# A helical minibinder on a peptidase C39-like domain

The surface covered by this binder belongs to a peptidase C39-like domain-containing protein from Oscillospiraceae. It combined helical segments bearing aromatic and polar side chains, a loop rich in hydrophobic residues, and the target's N-terminus. The 89-residue minibinder met it mainly through helices 1 and 4.

Target sequence: MSLIPSHNFKHNQAIPSPEGLINGQSLGTVSGMKFGLSTVSYSGCEVIAVYNALLLRSRRTDFVTVARYMERFRVMLGFWGTNFLSLGHCLRHFGIRAKRIRSKQKMRAALAEDQVCLYVFWVGKRFRSPVHTVCMRKAGEGRILVWNAYNRCGHVINVPEDDYLRRHMIFGYITEKPAADDGGKSYGV

Starting binder: MNFTQEEMGAIQILDGADQVGISKKEAKKIADDLMKTIKKAKKKGDSLEEIKKKAGKKVDKHADKNDMSDDDRYALLDNAEFAGFIVYN

Co-folded model of the target and the binder:
């Protein structure tokens, strides 16, 4: 069994864990945390997006715990982050069901219903640029909140939905609100 | 890094197999078997879906043999399918 996840877990536990939503993967306490042979700063956007979604769905799980579990799905030793096809499985492991979607139309419908969503997209040209993953939610009519919108964005942004969704979508995930009496159970470790 | 697609696939599978609670020796055996399956299927002209199906059957056999947890089995499957995608393209 690889020692990388256990080593990273020990290293990351020594860093103050965030208590709230995370913005700016290249900023603050999470930037120096390890993931695979890489750092959260370089390739941690999927871990942050899962953590933020769990928090918004009242299933907050300690960030270091989320990162340790998601080591299972690291790509190219962590240098390429996490396999974005497994984000629904990761959310479900921590108690939040999610539906993967491929259309912006379904994303707009979910956002209009004030759902907590993940958005996976090419930062620039398709197939020739980094992939980024964000957590987002309705902010108002035609507007959305986006957490960790880019690597050095230290605050949530409030932007027109159409402007942000102009990006080249790969996938989206629509999280489901947990059952009201599902509470109190510990999800993942 | 300048790795061939096959080298990247092999890295991905070995890394994934090494993370599912088994010995390093068994992880290498699994990684070699999965990589052999993927390479043979590609050489045969199989589609990506056919490659994923063949790799998945091998994952199931190895997961059963090693009494893998559902999470470990899913992780191994995910890594094998992604390696198949890397090698296919």
């Amino acid at each position: 069994m690889s020692l990388i996840p256990s080593h990273n877990f020990k290293h990351n536990q020594a860093i103050p864990s965030p208590e709230g939503l995370i913005n700016g993967q290249s900023l603050g306490t999470v930037s120096g945390m390890k993931f695979g042979l890489s750092t959260v700063s370089y390739s941690g956007c999927e871990v942050i997006a899962v953590y933020n979604a769990l928090l918004l769905r009242s299933r907050r799980t300690d960030f270091v715990t989320v990162a340790r579990y998601m080591e299972r799905f690291r790509v190219m030793l962590g240098f390429w982050g996490t396999n974005f096809l497994s984000l629904g499985h990761c959310l479900r492991h921590f108690g939040i069901r999610a539906k993967r979607i491929r259309s912006k139309q379904k994303m707009r419908a979910a956002l209009a219903e004030d759902q907590v969503c993940l958005y996976v997209f090419w930062v620039g040209k398709r197939f020739r640029s980094p992939v980024h993953t964000v957590c987002m939610r309705k902010a108002g009519e035609g507007r959305i909140l986006v957490w960790n919108a880019y690597n050095r964005c230290g605050h949530v942004i409030n932007v027109p939905e159409d402007d942000y969704l102009r990006r080249h979508m790969i996938f989206g995930y629509i999280t489901e609100k947990p059952a009201a009496d599902d509470g109190g159970k510990s999800y993942g470790v | 890094m300048n790795f061939t697609q096959e080298e990247m696939g092999a890295i991905q599978i070995l890394d994934g197999a090494d993370q599912v609670g088994i010995s390093k020796k068994e992880a290498k055996k699994i990684a070699d078997d999965l990589m052999k399956t993927i390479k043979k299927a590609k050489k045969k002209g199989d589609s990506l879906e056919e490659i994923k199906k063949k790799a998945g059957k091998k994952v199931d056999k190895h997961a059963d043999k090693n009494d893998m947890s559902d999470d470990d089995r899913y992780a191994l499957l995910d890594n094998a399918e992604f390696a198949g995608f890397i090698v296919y393209n």

The structures were predicted and each mutation was judged by how the modelled interface rated; nothing was measured. Every step was made on the running best and compared with it.

## Helix 4 and the target's aromatic side chains

Step 1 put glutamate in place of Asp71, in binder helix 4, and ranked higher than the start. Both acids hydrogen-bonded to target Tyr69 and His89 and lay against that tyrosine. The extra methylene may have let the carboxylate reach these partners more comfortably. Glu71 was kept, although binder Gln19 lost a hydrogen bond to target Arg74.

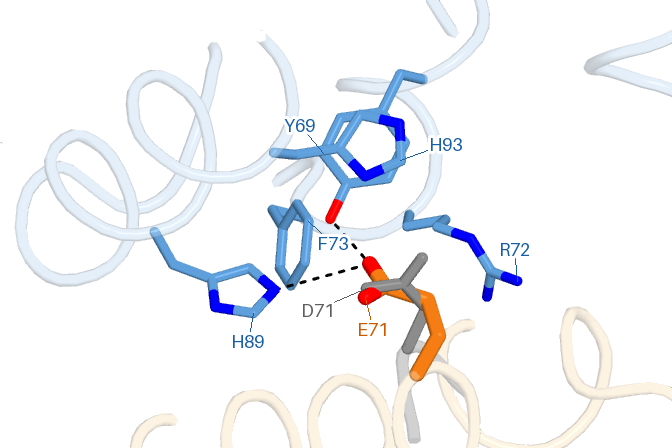
Glutamate (orange) in place of Asp71 (gray), with target residues including Tyr69, Arg72 and His89 in blue. The close-ups each come from a single predicted structure, whose polar contacts are dashed; some don't hold up in repeat predictions, and the text doesn't count them.

Valine in place of Ala75, one turn along, scored above the running best in step 2. Alanine had touched only target Phe73, whereas valine also reached target Arg72. The added packing apparently outweighed the loss of a salt bridge between binder Asp72 and that arginine. The valine was carried forward.

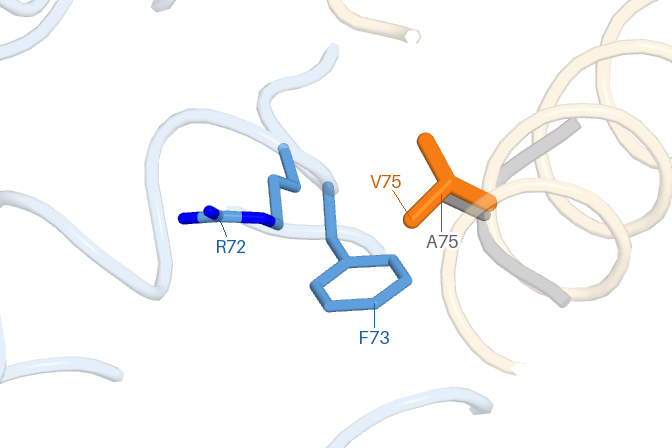
Valine in place of Ala75, beside target Arg72 and Phe73.

Step 3 combined isoleucine in place of Tyr74 with glutamate in place of Asp78, both in helix 4, and ranked far lower. Tyrosine had rested against target Phe73 and His89; isoleucine retained only the histidine. Glu78 still met target Phe73 and added Ser86, but now bonded to target Asn83 through its backbone. Lost aromatic packing or a poorly placed charge could have been responsible, and neither mutation was kept.

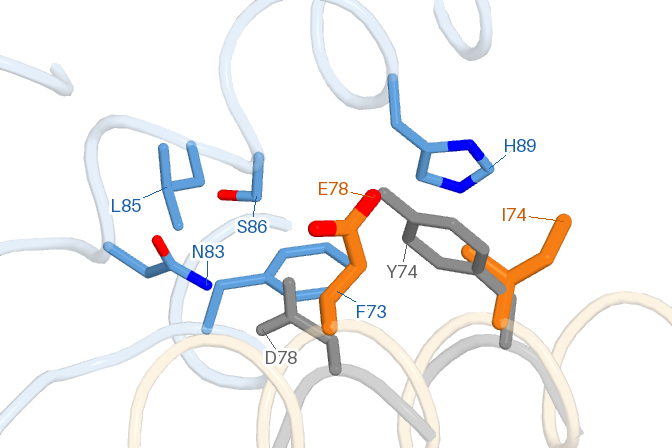
Isoleucine in place of Tyr74 and glutamate in place of Asp78, with target Phe73, Asn83, Ser86 and His89.

## Helix 1, its following loop and the middle of helix 4

With leucine in place of Asp15 in helix 1 and phenylalanine in place of Val20 in the following loop, step 4 scored far below the running best. Asp15 had formed a salt bridge with target Arg74 and touched Leu77, while Val20 only grazed target Met1. Leucine cannot pair with a charge, a plausible cost, but the new binder could not be placed reliably and the two effects could not be separated.

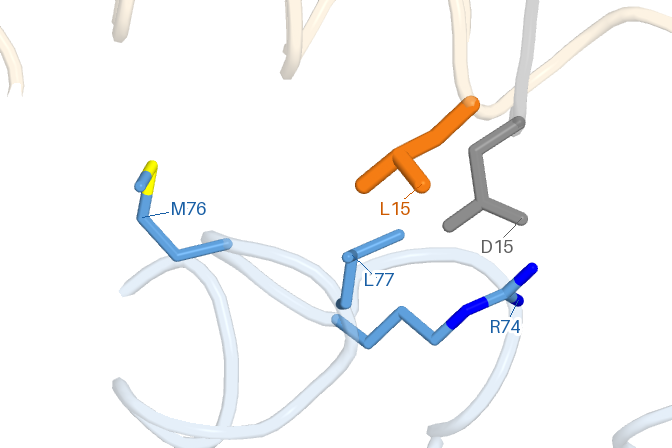
Leucine in place of Asp15, with target Arg74, Met76 and Leu77.

Step 5, serine in place of Tyr74 and histidine in place of Asp78, ranked about level and was not adopted. The small serine left target Phe73 and scarcely reached His89, but the new histidine lay against both, as well as target Ser86. Its ring may have replaced some of the packing that tyrosine had supplied.

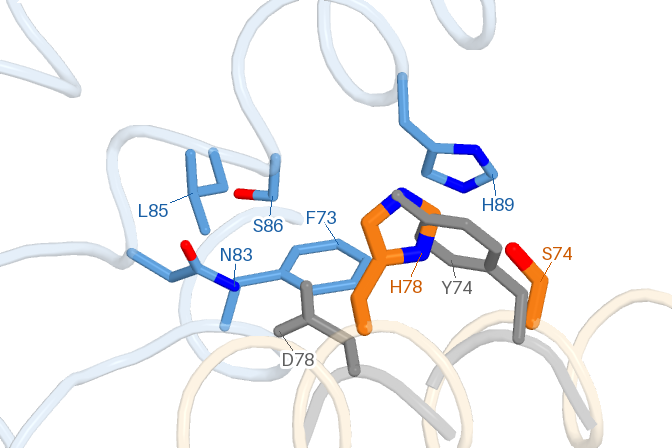
Serine in place of Tyr74 and histidine in place of Asp78, with target Phe73, Ser86 and His89.

Proline in place of Gly21, in the loop after helix 1, ranked lower in step 6. Either residue only brushed target Met1, so direct contacts offered little explanation. Proline restricts the backbone far more than glycine does and may have strained the loop.

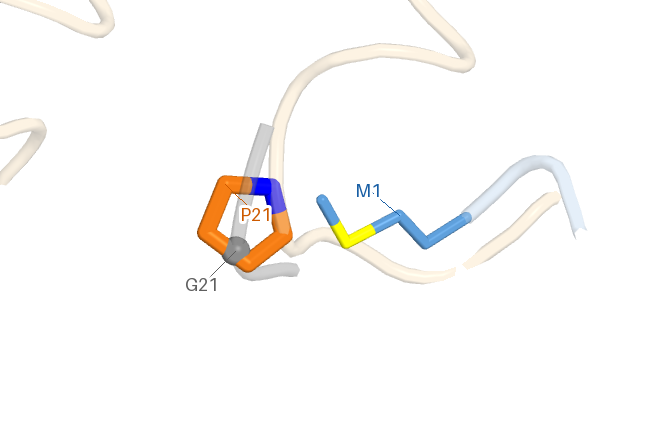
Proline in place of Gly21, near target Met1.

Step 7 introduced leucine in place of Val20 and leucine in place of Asp78, and the pair ranked higher. Leu20 had no lasting contact with the target. Leu78 gave up the hydrogen bond to target Asn83 but packed against Ser86 as well as Phe73, and binder Glu71 gained a salt bridge to target Arg72. A nonpolar side chain may suit the neighbourhood of that phenyl ring better than an acid, though neither leucine was tested alone. Both were kept.

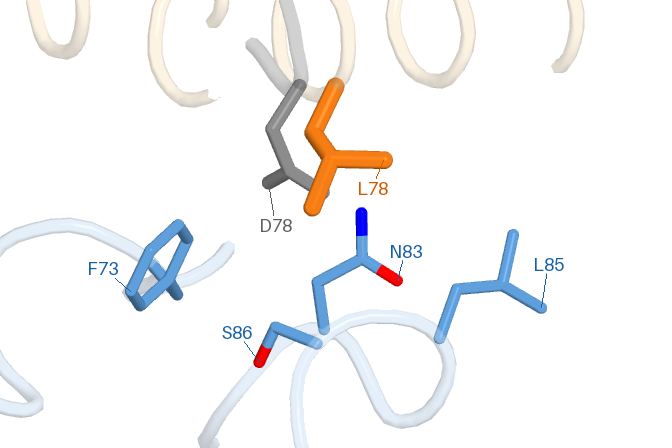
Leucine in place of Asp78, with target Phe73, Asn83, Leu85 and Ser86.

## The two ends of the helix 4 contact

Methionine in place of binder Glu71 scored far below the running best in step 8. It touched target His89 but lost the hydrogen bonds to that residue and Tyr69, along with the salt bridge to target Arg72. Length without a carboxylate seemed insufficient for this polar cluster.

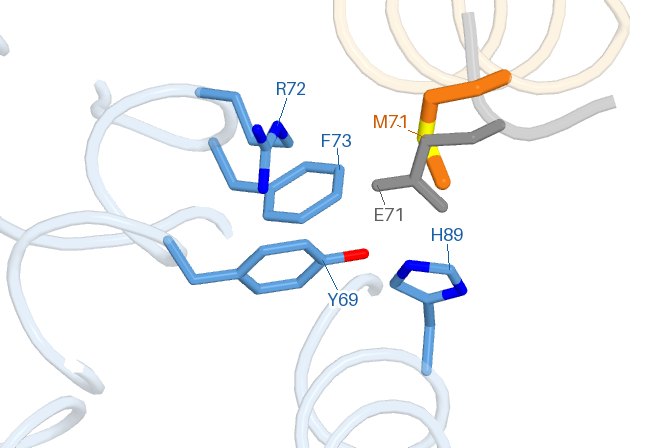
Methionine in place of binder Glu71, with target Tyr69, Arg72 and His89.

Step 9 paired phenylalanine in place of Met8, in helix 1, with arginine in place of binder Glu71, and ranked far lower. Met8 had nestled against target Met76 and Trp80, and the glutamate had engaged the polar cluster. No dependable arrangement of the complex emerged, so there were no new contacts to interpret.

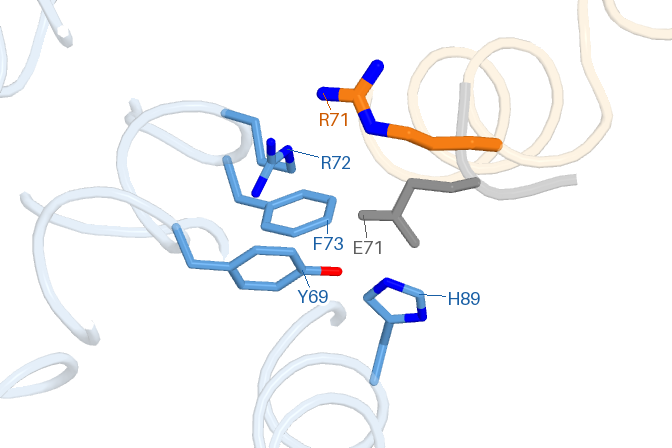
Arginine in place of binder Glu71, with target Tyr69, Arg72 and His89.

In step 10, tyrosine in place of Ile86, late in helix 4, ranked far lower. Like isoleucine it met target Trp80, and it also reached Trp122 and Phe127. However, binder Ile11 lost its contact with target Leu77, and binder Lys52 came near the similarly charged target Arg100. The bulky ring may have gained its contacts by shifting the whole binder.

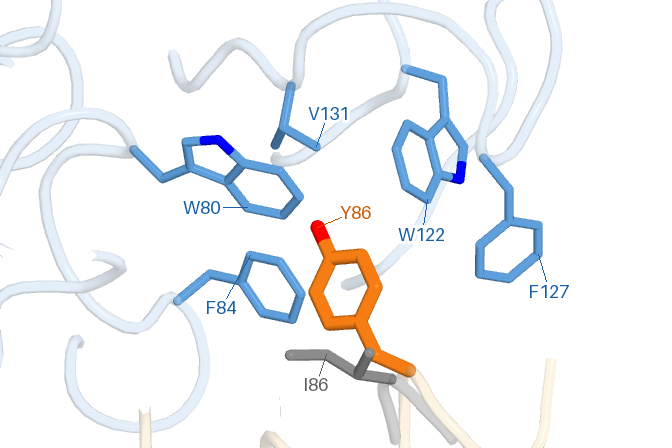
Tyrosine in place of Ile86, with the old binder laid onto the new pose, near target Trp80, Trp122 and Phe127.

Arginine in place of binder Glu71, alone this time, scored far below the running best in step 11. It lay against target Tyr69 and Arg72 without the former hydrogen bonds, and two positive charges now sat where a salt bridge had been. Repulsion probably added to the cost. Since this mutation was so damaging by itself, step 9 said little about phenylalanine at binder position 8.

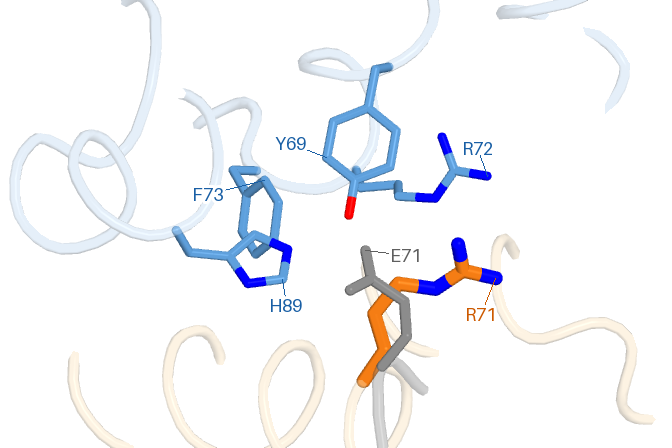
Arginine in place of binder Glu71, beside target Tyr69, Arg72, Phe73 and His89.

Step 12 put glutamate in place of Asp18, in helix 1, and aspartate in place of binder Glu71; it ranked far lower. Residue 18 kept its main-chain hydrogen bond to target Ser2, and Asp71 kept the bonds to target Tyr69, Arg72 and His89, so the contacts did not explain the drop. Poorer geometry from the shorter acid would agree with step 1, but Glu18 may also have contributed.

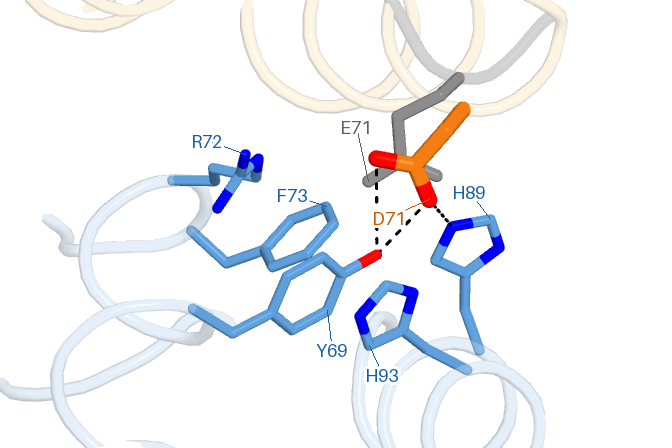
Aspartate in place of binder Glu71, with target Tyr69, Arg72, His89 and His93.

## Packing on and beside the target's hydrophobic loop

Methionine in place of Phe82, in helix 4, scored above the running best in step 13. Phenylalanine had lain against target Val75 and Trp80; methionine kept the valine and exchanged the tryptophan for Asn83. Binder Asn79 regained a hydrogen bond to the backbone of target Arg72, lost in step 7, and binder Ile86 reached target Met76. The flexible side chain may have let the helix settle more closely. Met82 was carried forward.

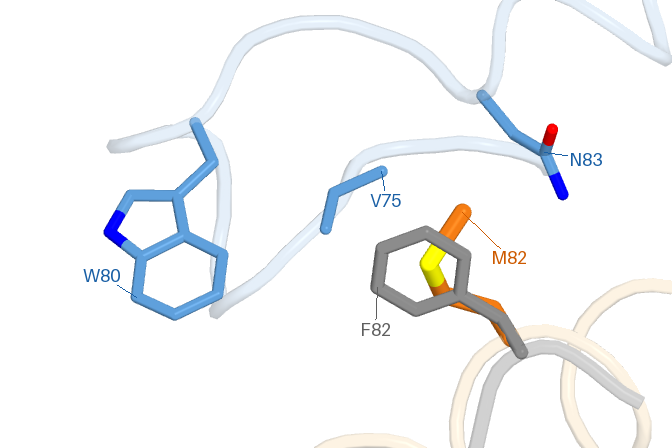
Methionine in place of Phe82, with target Val75, Trp80 and Asn83.

Step 14, arginine in place of binder Tyr74, ranked lower. The arginine stayed against target His89 but lost Phe73, and several helix 1 contacts disappeared, including the bond from binder Asp18 to target Ser2. Unlike in step 5, there was no new ring at binder position 78 that might have compensated.

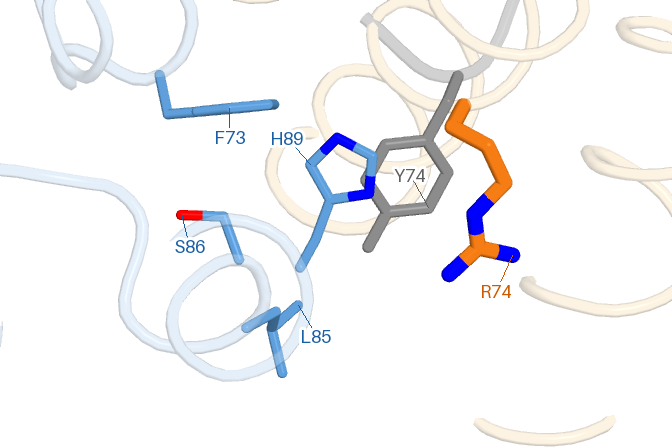
Arginine in place of Tyr74, with target Phe73, Ser86 and His89.

With alanine in place of Met8, step 15 scored below the running best. Methionine had spanned target Met76 and Trp80, while alanine reached only Met76. Binder Glu71 also lost its salt bridge to target Arg72. A methyl group was probably too small to cover this hydrophobic patch.

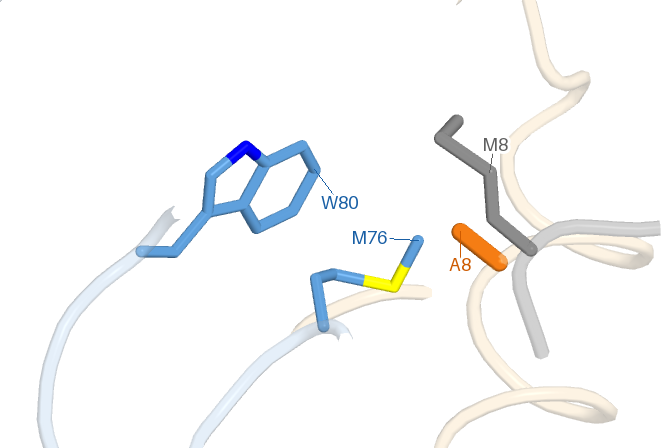
Alanine in place of Met8, beside target Met76 and Trp80.

## The rim of the interface and beyond

Aspartate in place of Glu6, in helix 1, left the ranking essentially unchanged in step 16. Neither acid held a contact with the target, and the charge was conserved, which likely explained the indifference. Glu6 stayed.

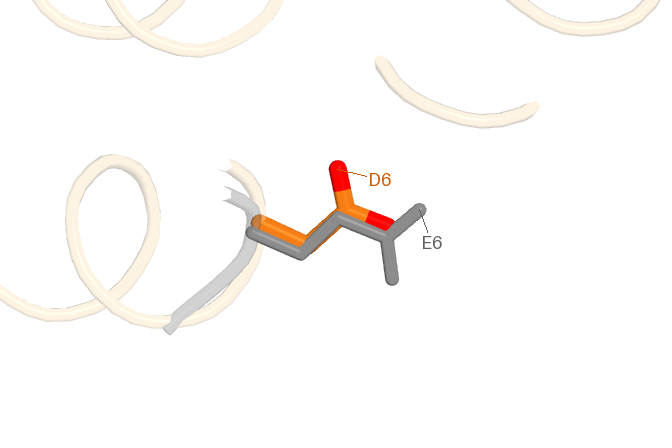
Aspartate in place of Glu6, with no target residue close enough to draw.

Step 17 put threonine in place of Ile86 and ranked far lower. Isoleucine had packed against target Met76 and Trp80, but the smaller, more polar threonine made no consistent contact, and binder Asn79 lost its bond to the target backbone. Together with step 10, this suggested a need for a nonpolar side chain of moderate size.

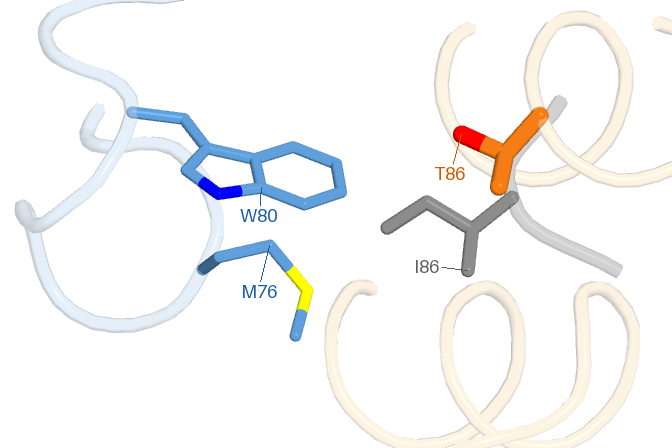
Threonine in place of Ile86, with target Met76 and Trp80.

In step 18, aspartate in place of Glu49 scored on a par with the running best and was not retained. Neither side chain engaged the target from this position in helix 3, so shortening it presumably mattered little.

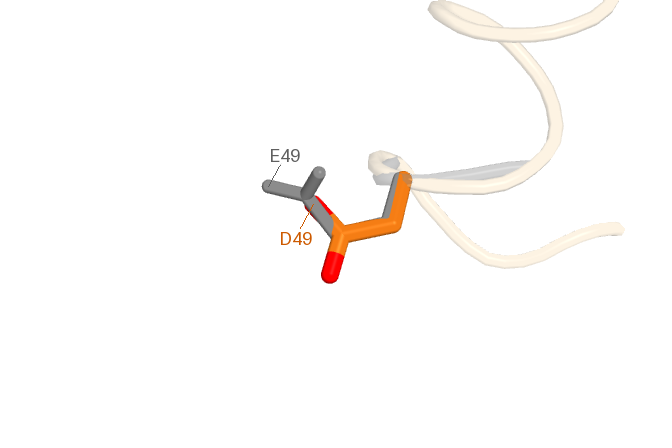
Aspartate in place of Glu49, with no target residue near enough to show.

## The interface as a whole

The overall best design came from step 13 and ranked far higher than the start, with a confidently predicted interface. It carried the new binder residues Leu20, Glu71, Val75, Leu78 and Met82.

Final binder: MNFTQEEMGAIQILDGADQLGISKKEAKKIADDLMKTIKKAKKKGDSLEEIKKKAGKKVDKHADKNDMSDEDRYVLLLNAEMAGFIVYN

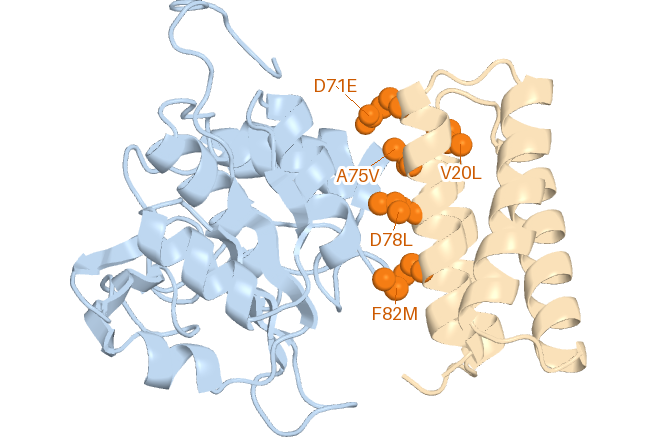
The final complex, with the target pale blue, the binder pale orange and the side chains that differ from the start as orange spheres.

On binder helix 4, the predictions favored glutamate at position 71, facing target Tyr69, Arg72 and His89. Around target Phe73 they favored binder Tyr74, Val75 and Leu78, the last tested only together with Leu20. Against the target's loop they preferred flexible methionine at binder position 82 and medium-sized, nonpolar isoleucine at 86.

On helix 1, the favored design kept the long hydrophobic Met8 against target Met76 and Trp80, and the acidic Asp15 opposite target Arg74. Binder Ile11 added packing, and binder Gln12, Asp18, Gln19 and, from helix 4, Asn79 bonded to the target backbone, though none of these was varied alone.

The predictions argued against methionine, arginine or the shorter acid at binder position 71, arginine at 74, alanine at 8, proline at 21, and either a bulky ring or a small polar group at 86. Overall, they favored acids facing the target's arginines and nonpolar side chains sized to fit its hydrophobic patches.